The surface this nanobody covered lay on a GIY-YIG domain-containing protein from Desulfovibrionaceae, where several loops met parts of helices and strands. All structures and outcomes here came from computation, and none was measured in an experiment.

Target: MSITIAGYPAEGPYTSTDDLEDRSGVYTILTRKDATEKWTVLDVGESKGLKSRVETHDRAGCWSRHSRGILGCAPHYTPNKQQAGRKEIEQAIRAKYNPACGER

Starting nanobody: QVQLVESGGGSVQAGGSLRLSCAASGQTFSDYNIGWFRQAPGKEREGVAALSKGGGSTYYADSVKGRFTVSLDNAKNTVYLQMNSLKPEDTALYYCAALVVLDIRNYGPDTVGYWGQGTQVTVSA

Predicted starting complex, target first:
């Protein structure tokens, strides 16, 4: 399953971290009420260990509070990017959607 | 909208066992992360055990680890909490809940989308 976020291809969205890989990438946190509704972006971040980052994320409470009923995570894996390249992608997504969660 | 109904509570002496059940109407449990919570008199509601959607992962609070087991029966659309070696400290109102989390280790009352009505468990010394 795939989705496009701000022009970047991503997997999922997945509703459990069990489906994530602990790889370099940019993760987008999404919500919707049900499968008939389009996803809304709640947060975005980057990590060299994407699964570990999402599993231990201190903003998980913010995601739950702003959820419409279902949470999802859409990873865009970046095997050959350093942090600066990942942050560029993160900021592009954040600029496009202005998510409810996360620091600017 | 999901309605969750717990059953199987009751009174038991310390060292005994109980099996709680949680049934959902209109929805399949394999689509949800599910948590069990409890609330003792005068205490806040606390997480006890959780099961990821489809039954892939489980999590247990330290106070119940090794004694409680959560499981899913997809055919019956029912989640179970098997409670063994019960202690008086396990006395509480037990709730099943549909969790709005990506990782079941990040559960708490503020991550619950839907609550059940609760079932009482009383453990006598």
């Amino acid at each position: 399953m795939s989705i496009t976020i701000a022009g970047y291809p991503a997997e999922g969205p997945y509703t459990s971290t069990d489906d994530l890989e602990d790889r370099s990438g940019v993760y987008t946190i999404l919500t919707r009420k049900d499968a008939t509704e389009k996803w809304t972006v709640l947060d975005v971040g980057e990590s060299k260990g994407l699964k570990s980052r999402v599993e231990t994320h201190d903003r998980a409470g913010c995601w739950s509070r702003h959820s419409r009923g279902i949470l999802g995570c859409a990873p865009h894996y970046t095997p050959n990017k350093q942090q600066a390249g990942r942050k560029e992608i993160e900021q592009a997504i954040r600029a496009k959607y202005n998510p409810a969660c996360g620091e600017r | 909208q999901v309605q969750l109904v717990e059953s199987g509570g009751g009174s038991v002496q310390a060292g005994g066992s109980l099996r709680l059940s949680c049934a959902a109407s209109g929805q399949t449990f394999s689509d949800y992360n599910i948590g069990w919570f409890r609330q003792a008199p005068g205490k806040e509601r606390e997480g006890v055990a959780a099961l990821s959607k489809g039954g892939g992962s489980t999590y247990y609070a330290d106070s119940v680890k090794g004694r409680f087991t959560v499981s899913l029966d997809n055919a019956k659309n029912t989640v179970y909490l098997q409670m063994n070696s019960l202690k008086p400290e396990d006395t509480a109102l037990y709730y099943c809940a549909a969790l709005v989390v990506l990782d079941i280790r990040n559960y708490g009352p503020d991550t619950v989308g839907y609550w059940g009505q609760g079932t009482q468990v009383t453990v006598s010394a």

Numbering ran sequentially along each chain, without an antibody scheme. The starting design, which had no reliable modelled pose, served as the first lead.

## Variant 1: Arg105 to Lys

With Arg105 to Lys in CDR3, the binder was predicted to bind about as well as before. Lysine kept the positive charge but only grazed the target's Glu55, and the change was not retained.

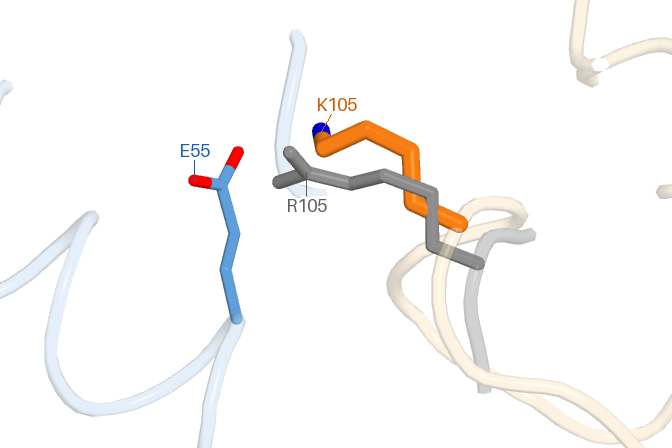
Arg105 to Lys near Glu55, with the old side chain gray, the new one orange and target residues blue. The close-ups each come from a single predicted structure, whose polar contacts are dashed; the text goes by what most predictions agree on, which may be fewer bonds.

## Variant 2: Ser57 to Trp

Ser57 to Trp in CDR2 was expected to hold the target more weakly. A small hydroxyl gave way to a bulky aromatic, but neither design docked convincingly, leaving the cause unclear.

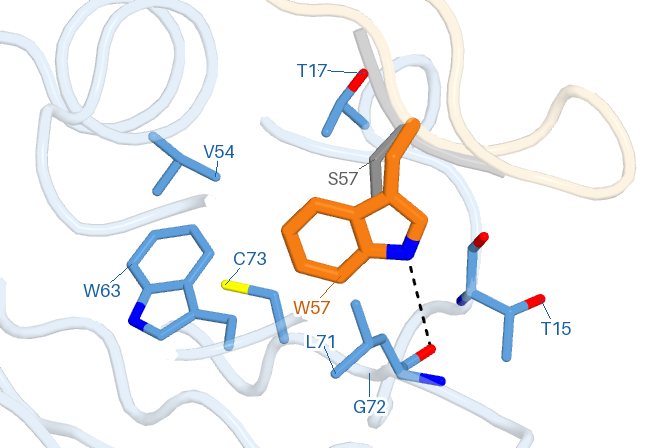
Ser57 to Trp with target Thr15, Thr17, Trp63 and Leu71, the old binder laid onto the new pose.

## Variant 3: Leu102 to Asp

Introduced into CDR3, Leu102 to Asp compromised predicted affinity. It replaced a hydrocarbon with a negative charge, and the pose remained uncertain.

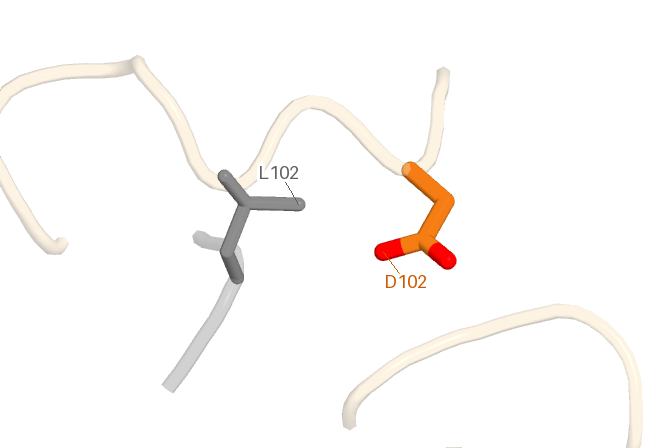
Leu102 to Asp, the old binder laid onto the new pose, with no target residue close enough to draw.

## Variant 4: Leu102 to Thr

Given Leu102 to Thr, the binder was predicted to bind worse. Threonine was uncharged, so charge alone seemed not to be the issue, though there were no dependable contacts to inspect.

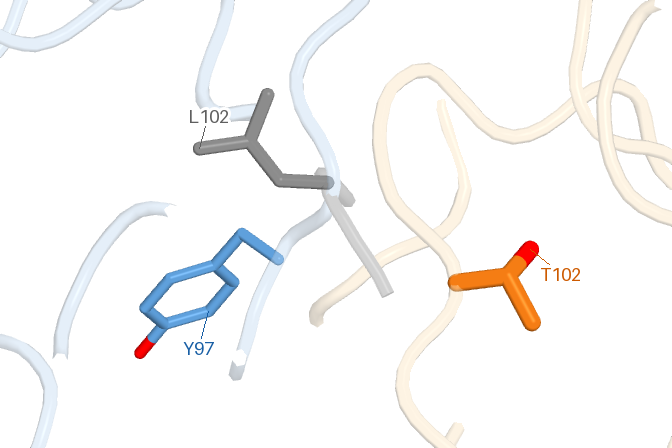
Leu102 to Thr with target Tyr97, the old binder laid onto the new pose.

## Variant 5: Leu102 to Ala

Leu102 to Ala also loosened the modelled hold, again without a settled pose. Alanine was nonpolar but short, hinting that leucine's size mattered too.

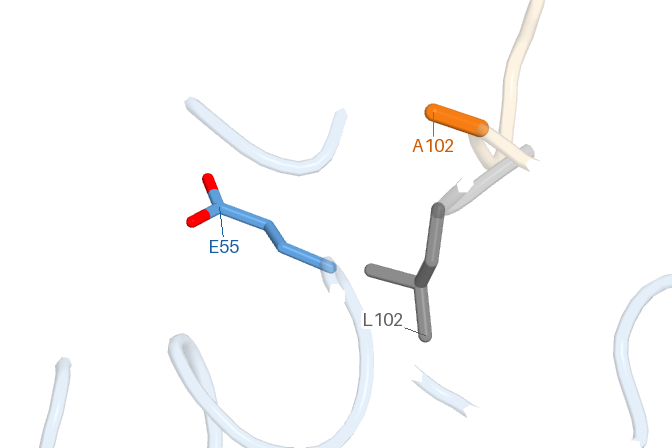
Leu102 to Ala with target Glu55, the old binder laid onto the new pose.

## Variant 6: Thr111 to Gly

Thr111 to Gly in CDR3 roughly conserved computed affinity. Without a side chain, the position merely brushed the target's Ser64, and the starting design remained the current lead.

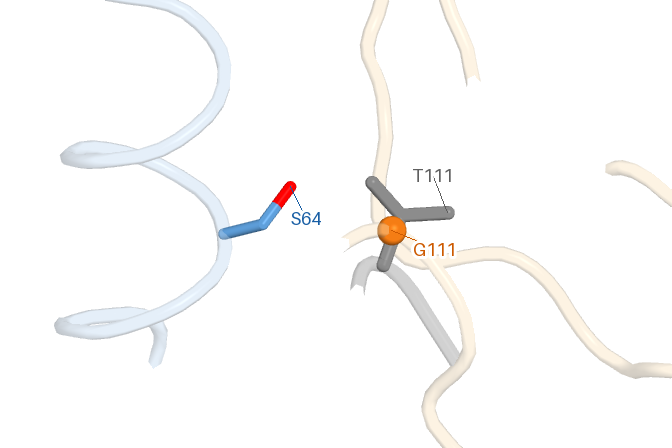
Thr111 to Gly beside target Ser64.

## Variant 7: Leu102 to Tyr, Asp103 to Phe

With Leu102 to Tyr and Asp103 to Phe, the binder was expected to bind worse. The adjacent aromatics produced no trustworthy pose, and their effects could not be separated.

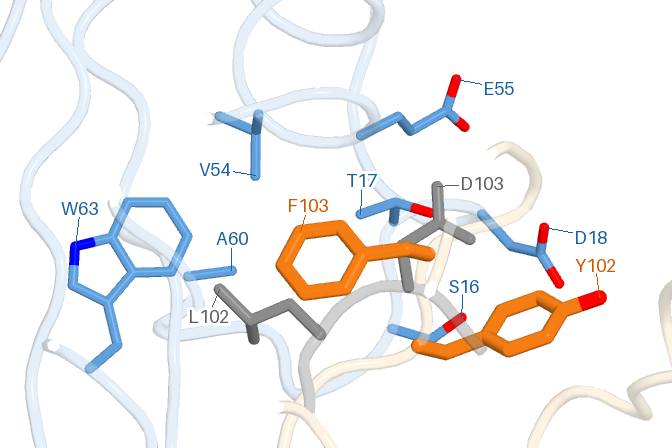
Leu102 to Tyr and Asp103 to Phe with target Thr17, Asp18, Glu55 and Trp63.

## Variant 8: Leu102 to Tyr, Asp103 to Ser

Pairing Leu102 to Tyr with Asp103 to Ser weakened the predicted grip, and docking stayed unresolved. A smaller neighbor did not rescue the tyrosine variant, but both pairs also removed Asp103, so either position could have been responsible.

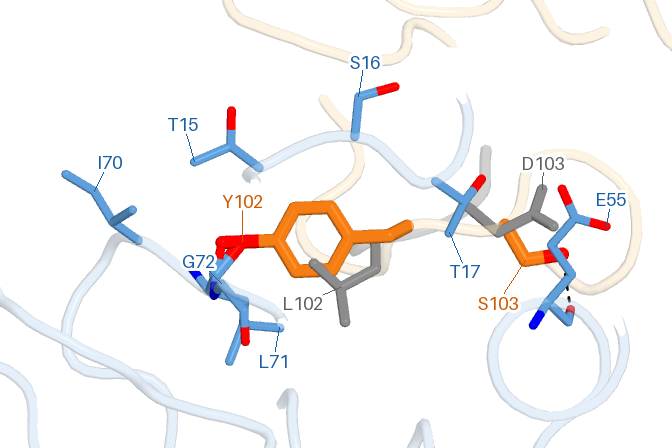
Leu102 to Tyr and Asp103 to Ser with target Thr15, Thr17, Glu55 and Leu71.

## Variant 9: Gly113 to Lys

Gly113 to Lys in CDR3 improved predicted affinity and became the current lead. The binder now had a credible pose, with Lys113 lightly touching the target's Ser67 and Gly69. Such faint contact hardly explained the gain; replacing a flexible glycine may also have steadied CDR3.

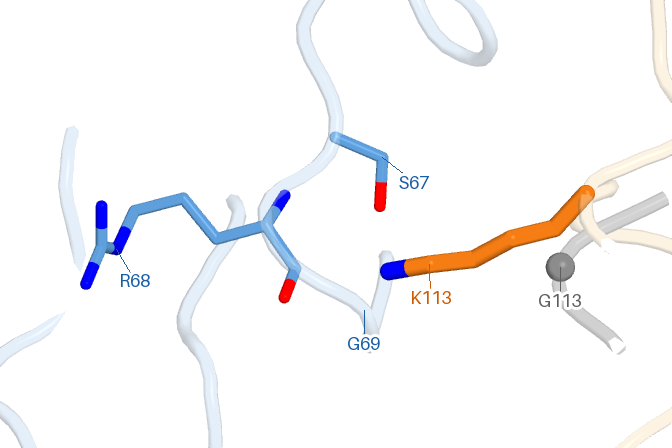
Gly113 to Lys beside target Ser67, Arg68 and Gly69.

## Variant 10: Leu102 to Glu

Given Leu102 to Glu, the binder was predicted to bind far worse. In the current lead, Leu102 rested against the target's Thr15, Trp63, Leu71, Gly72 and Cys73, and formed a backbone-to-backbone hydrogen bond with Thr17. With glutamate, no reliable pose remained.

Burying a carboxylate in that largely nonpolar patch would be costly. The patch seemed to select for both shape and hydrophobicity, which fitted the earlier results: Asp was charged, Thr and Ala were small, and Tyr was perhaps too bulky.

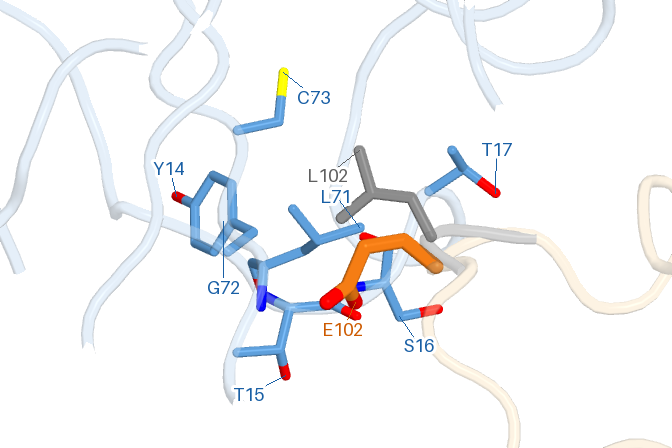
Leu102 to Glu with target Thr15, Thr17, Leu71 and Cys73, the variant laid onto the earlier design's pose.

## Variant 11: Val101 to Ala

Val101 to Ala in CDR3 was expected to hold the target more weakly. Valine had only skimmed the target's Thr15, Ser64 and Leu71, yet the pose became uncertain without it. Its branched side chain may have supported the loop beside Leu102.

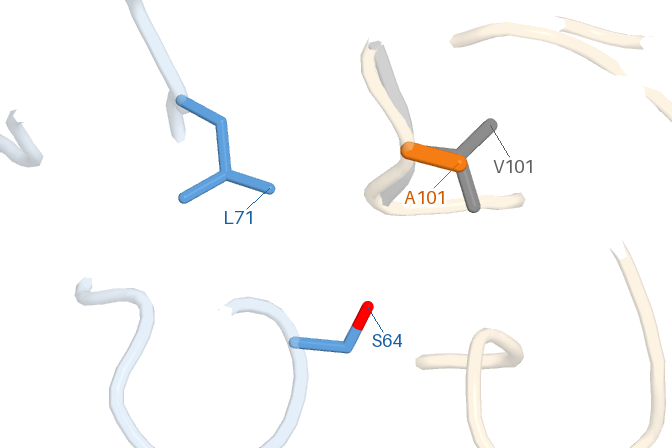
Val101 to Ala near target Ser64 and Leu71.

## Variant 12: Val100 to Ala

Val100 to Ala in CDR3 left computed affinity about the same and was not kept. The backbone hydrogen bond to the target's Ser64 survived, while packing against Leu71 disappeared.

Elsewhere, the binder's Ser52 gained a hydrogen bond to Asp18, and Lys113 bonded to the Ser67 backbone and leaned on Gly69, but Asp103 lost its hold on Thr17. These shifts may have balanced out.

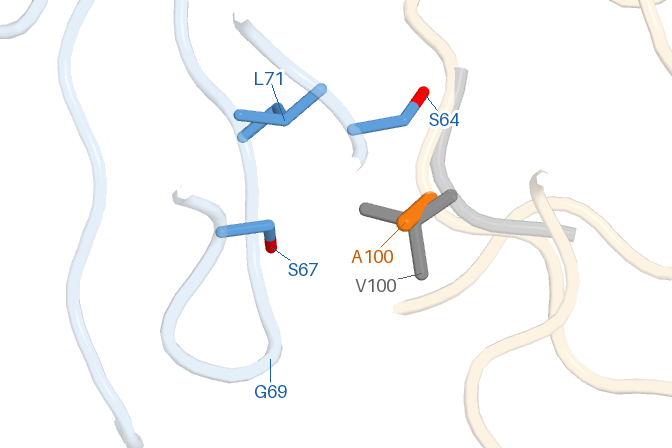
Val100 to Ala with target Ser64, Ser67, Gly69 and Leu71.

## Variant 13: Lys53 to Ser, Thr111 to Val

With Lys53 to Ser in CDR2 and Thr111 to Val in CDR3, the binder was predicted to bind far better, and both entered the current lead. Ser53 kept lysine's hydrogen bond to the target's Thr15 without its packing, while Val111 lay against Ser64 as threonine had.

Elsewhere, the binder's Asp31 settled against Ile70, Asn33 bonded to the Thr15 backbone and Ser52 bonded to Asp18, while Asp103 let go of Thr17. A shorter residue at 53 might have let CDR1 and CDR2 sit closer, but neither change was tested alone, so the credit belonged to the pair.

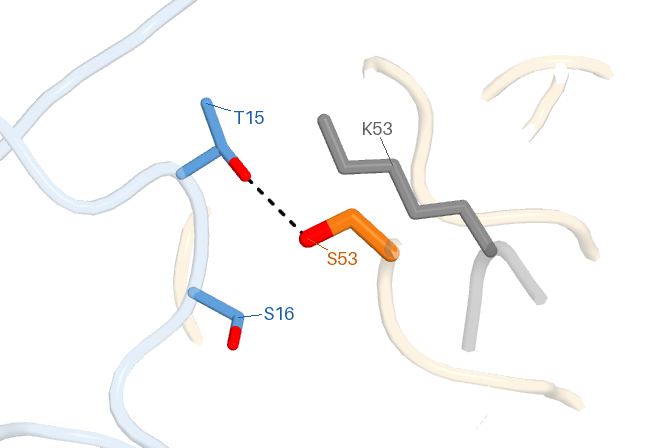
Lys53 to Ser beside target Thr15 and Ser16.

## Variant 14: Val100 to Ser

Val100 to Ser tightened the modelled hold and joined the current lead. Valine had pressed against the target's Ser64 and Ser67. Serine kept the backbone bond to Ser64 and added a hydrogen bond to Ser67, while the binder's Leu102 gained packing against Ile29. A small hydroxyl apparently suited this polar edge, offering a bond that neither valine nor alanine could.

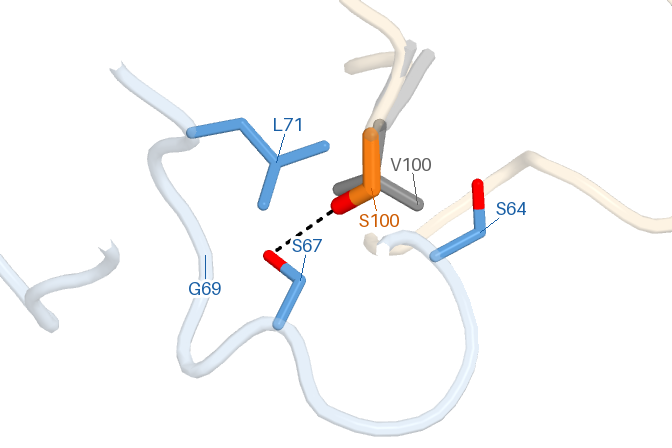
Val100 to Ser with target Ser64, Ser67, Gly69 and Leu71.

## Variant 15: Asn33 to Ala, Ser52 to Lys

Together, Asn33 to Ala in CDR1 and Ser52 to Lys in CDR2 greatly reduced predicted affinity. Ala33 lost asparagine's bond to the target's Thr15 backbone. Lys52 bonded there instead, giving up serine's bond to Asp18 despite carrying a complementary charge.

The pose shifted, parting the binder's Tyr32 from Ile70, Ser53 from Thr15 and the Ser100 backbone from Ser64. Val111 made new contacts with Ala60 and Ser64, evidently too little to compensate. The polar network probably needed its original geometry, though neither change could be blamed alone.

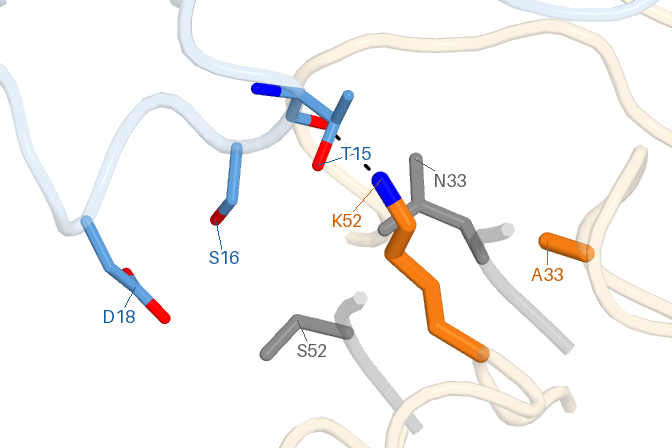
Asn33 to Ala and Ser52 to Lys with target Thr15, Ser16 and Asp18.

## Variant 16: Ser100 to Arg

Given Ser100 to Arg, the binder was expected to bind far worse. Arginine retained the backbone bond to the target's Ser64 but only packed against Ser67, and the binder's Lys113 lost its bond to the Ser67 backbone. A long cation probably crowded a spot that had accepted Val, Ala and Ser, and may have repelled Lys113.

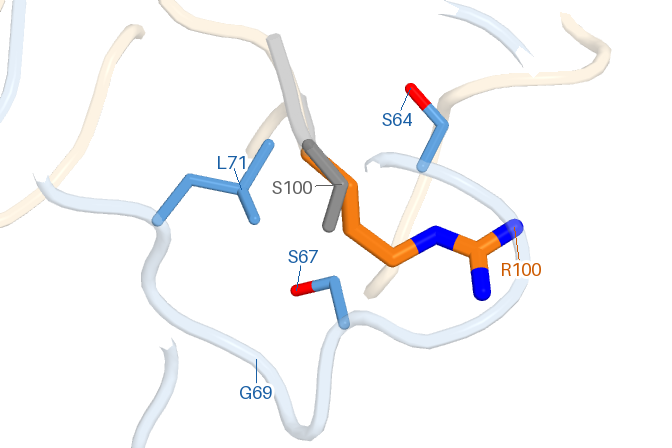
Ser100 to Arg with target Ser64, Ser67, Gly69 and Leu71.

## What the target wanted

The best design was variant 14, carrying Lys53 to Ser, Val100 to Ser, Thr111 to Val and Gly113 to Lys. It had a confidently modelled interface and was predicted to bind far better than the start.

Final nanobody: QVQLVESGGGSVQAGGSLRLSCAASGQTFSDYNIGWFRQAPGKEREGVAALSSGGGSTYYADSVKGRFTVSLDNAKNTVYLQMNSLKPEDTALYYCAALSVLDIRNYGPDVVKYWGQGTQVTVSA

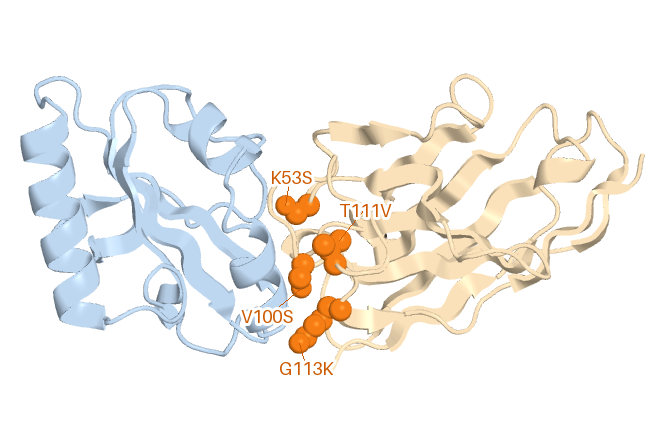
The final complex, target pale blue and binder pale orange, with side chains differing from the start as orange spheres.

The predictions favored leucine at binder position 102, filling the target patch around Ile29, Trp63 and Leu71, with valine beside it at 101. Around that core they favored compact polar residues: Ser100 for the target's Ser64 and Ser67, Asn33 and Ser53 for Thr15, and Ser52 and Ser57 for Asp18. Lys113 suited the loop at Ser67 and Gly69, while Val111 was supported only together with Ser53.

The binder's Asp31 and Tyr32 covered Ile70, and Arg105 formed a salt bridge with Glu55. Asp103 sat near that same negative charge, a possible liability never tested alone.

The predictions argued against shrinking or charging position 102, trimming 101, placing bulky side chains at 57 or 100, and changing Asn33 and Ser52 together to Ala and Lys.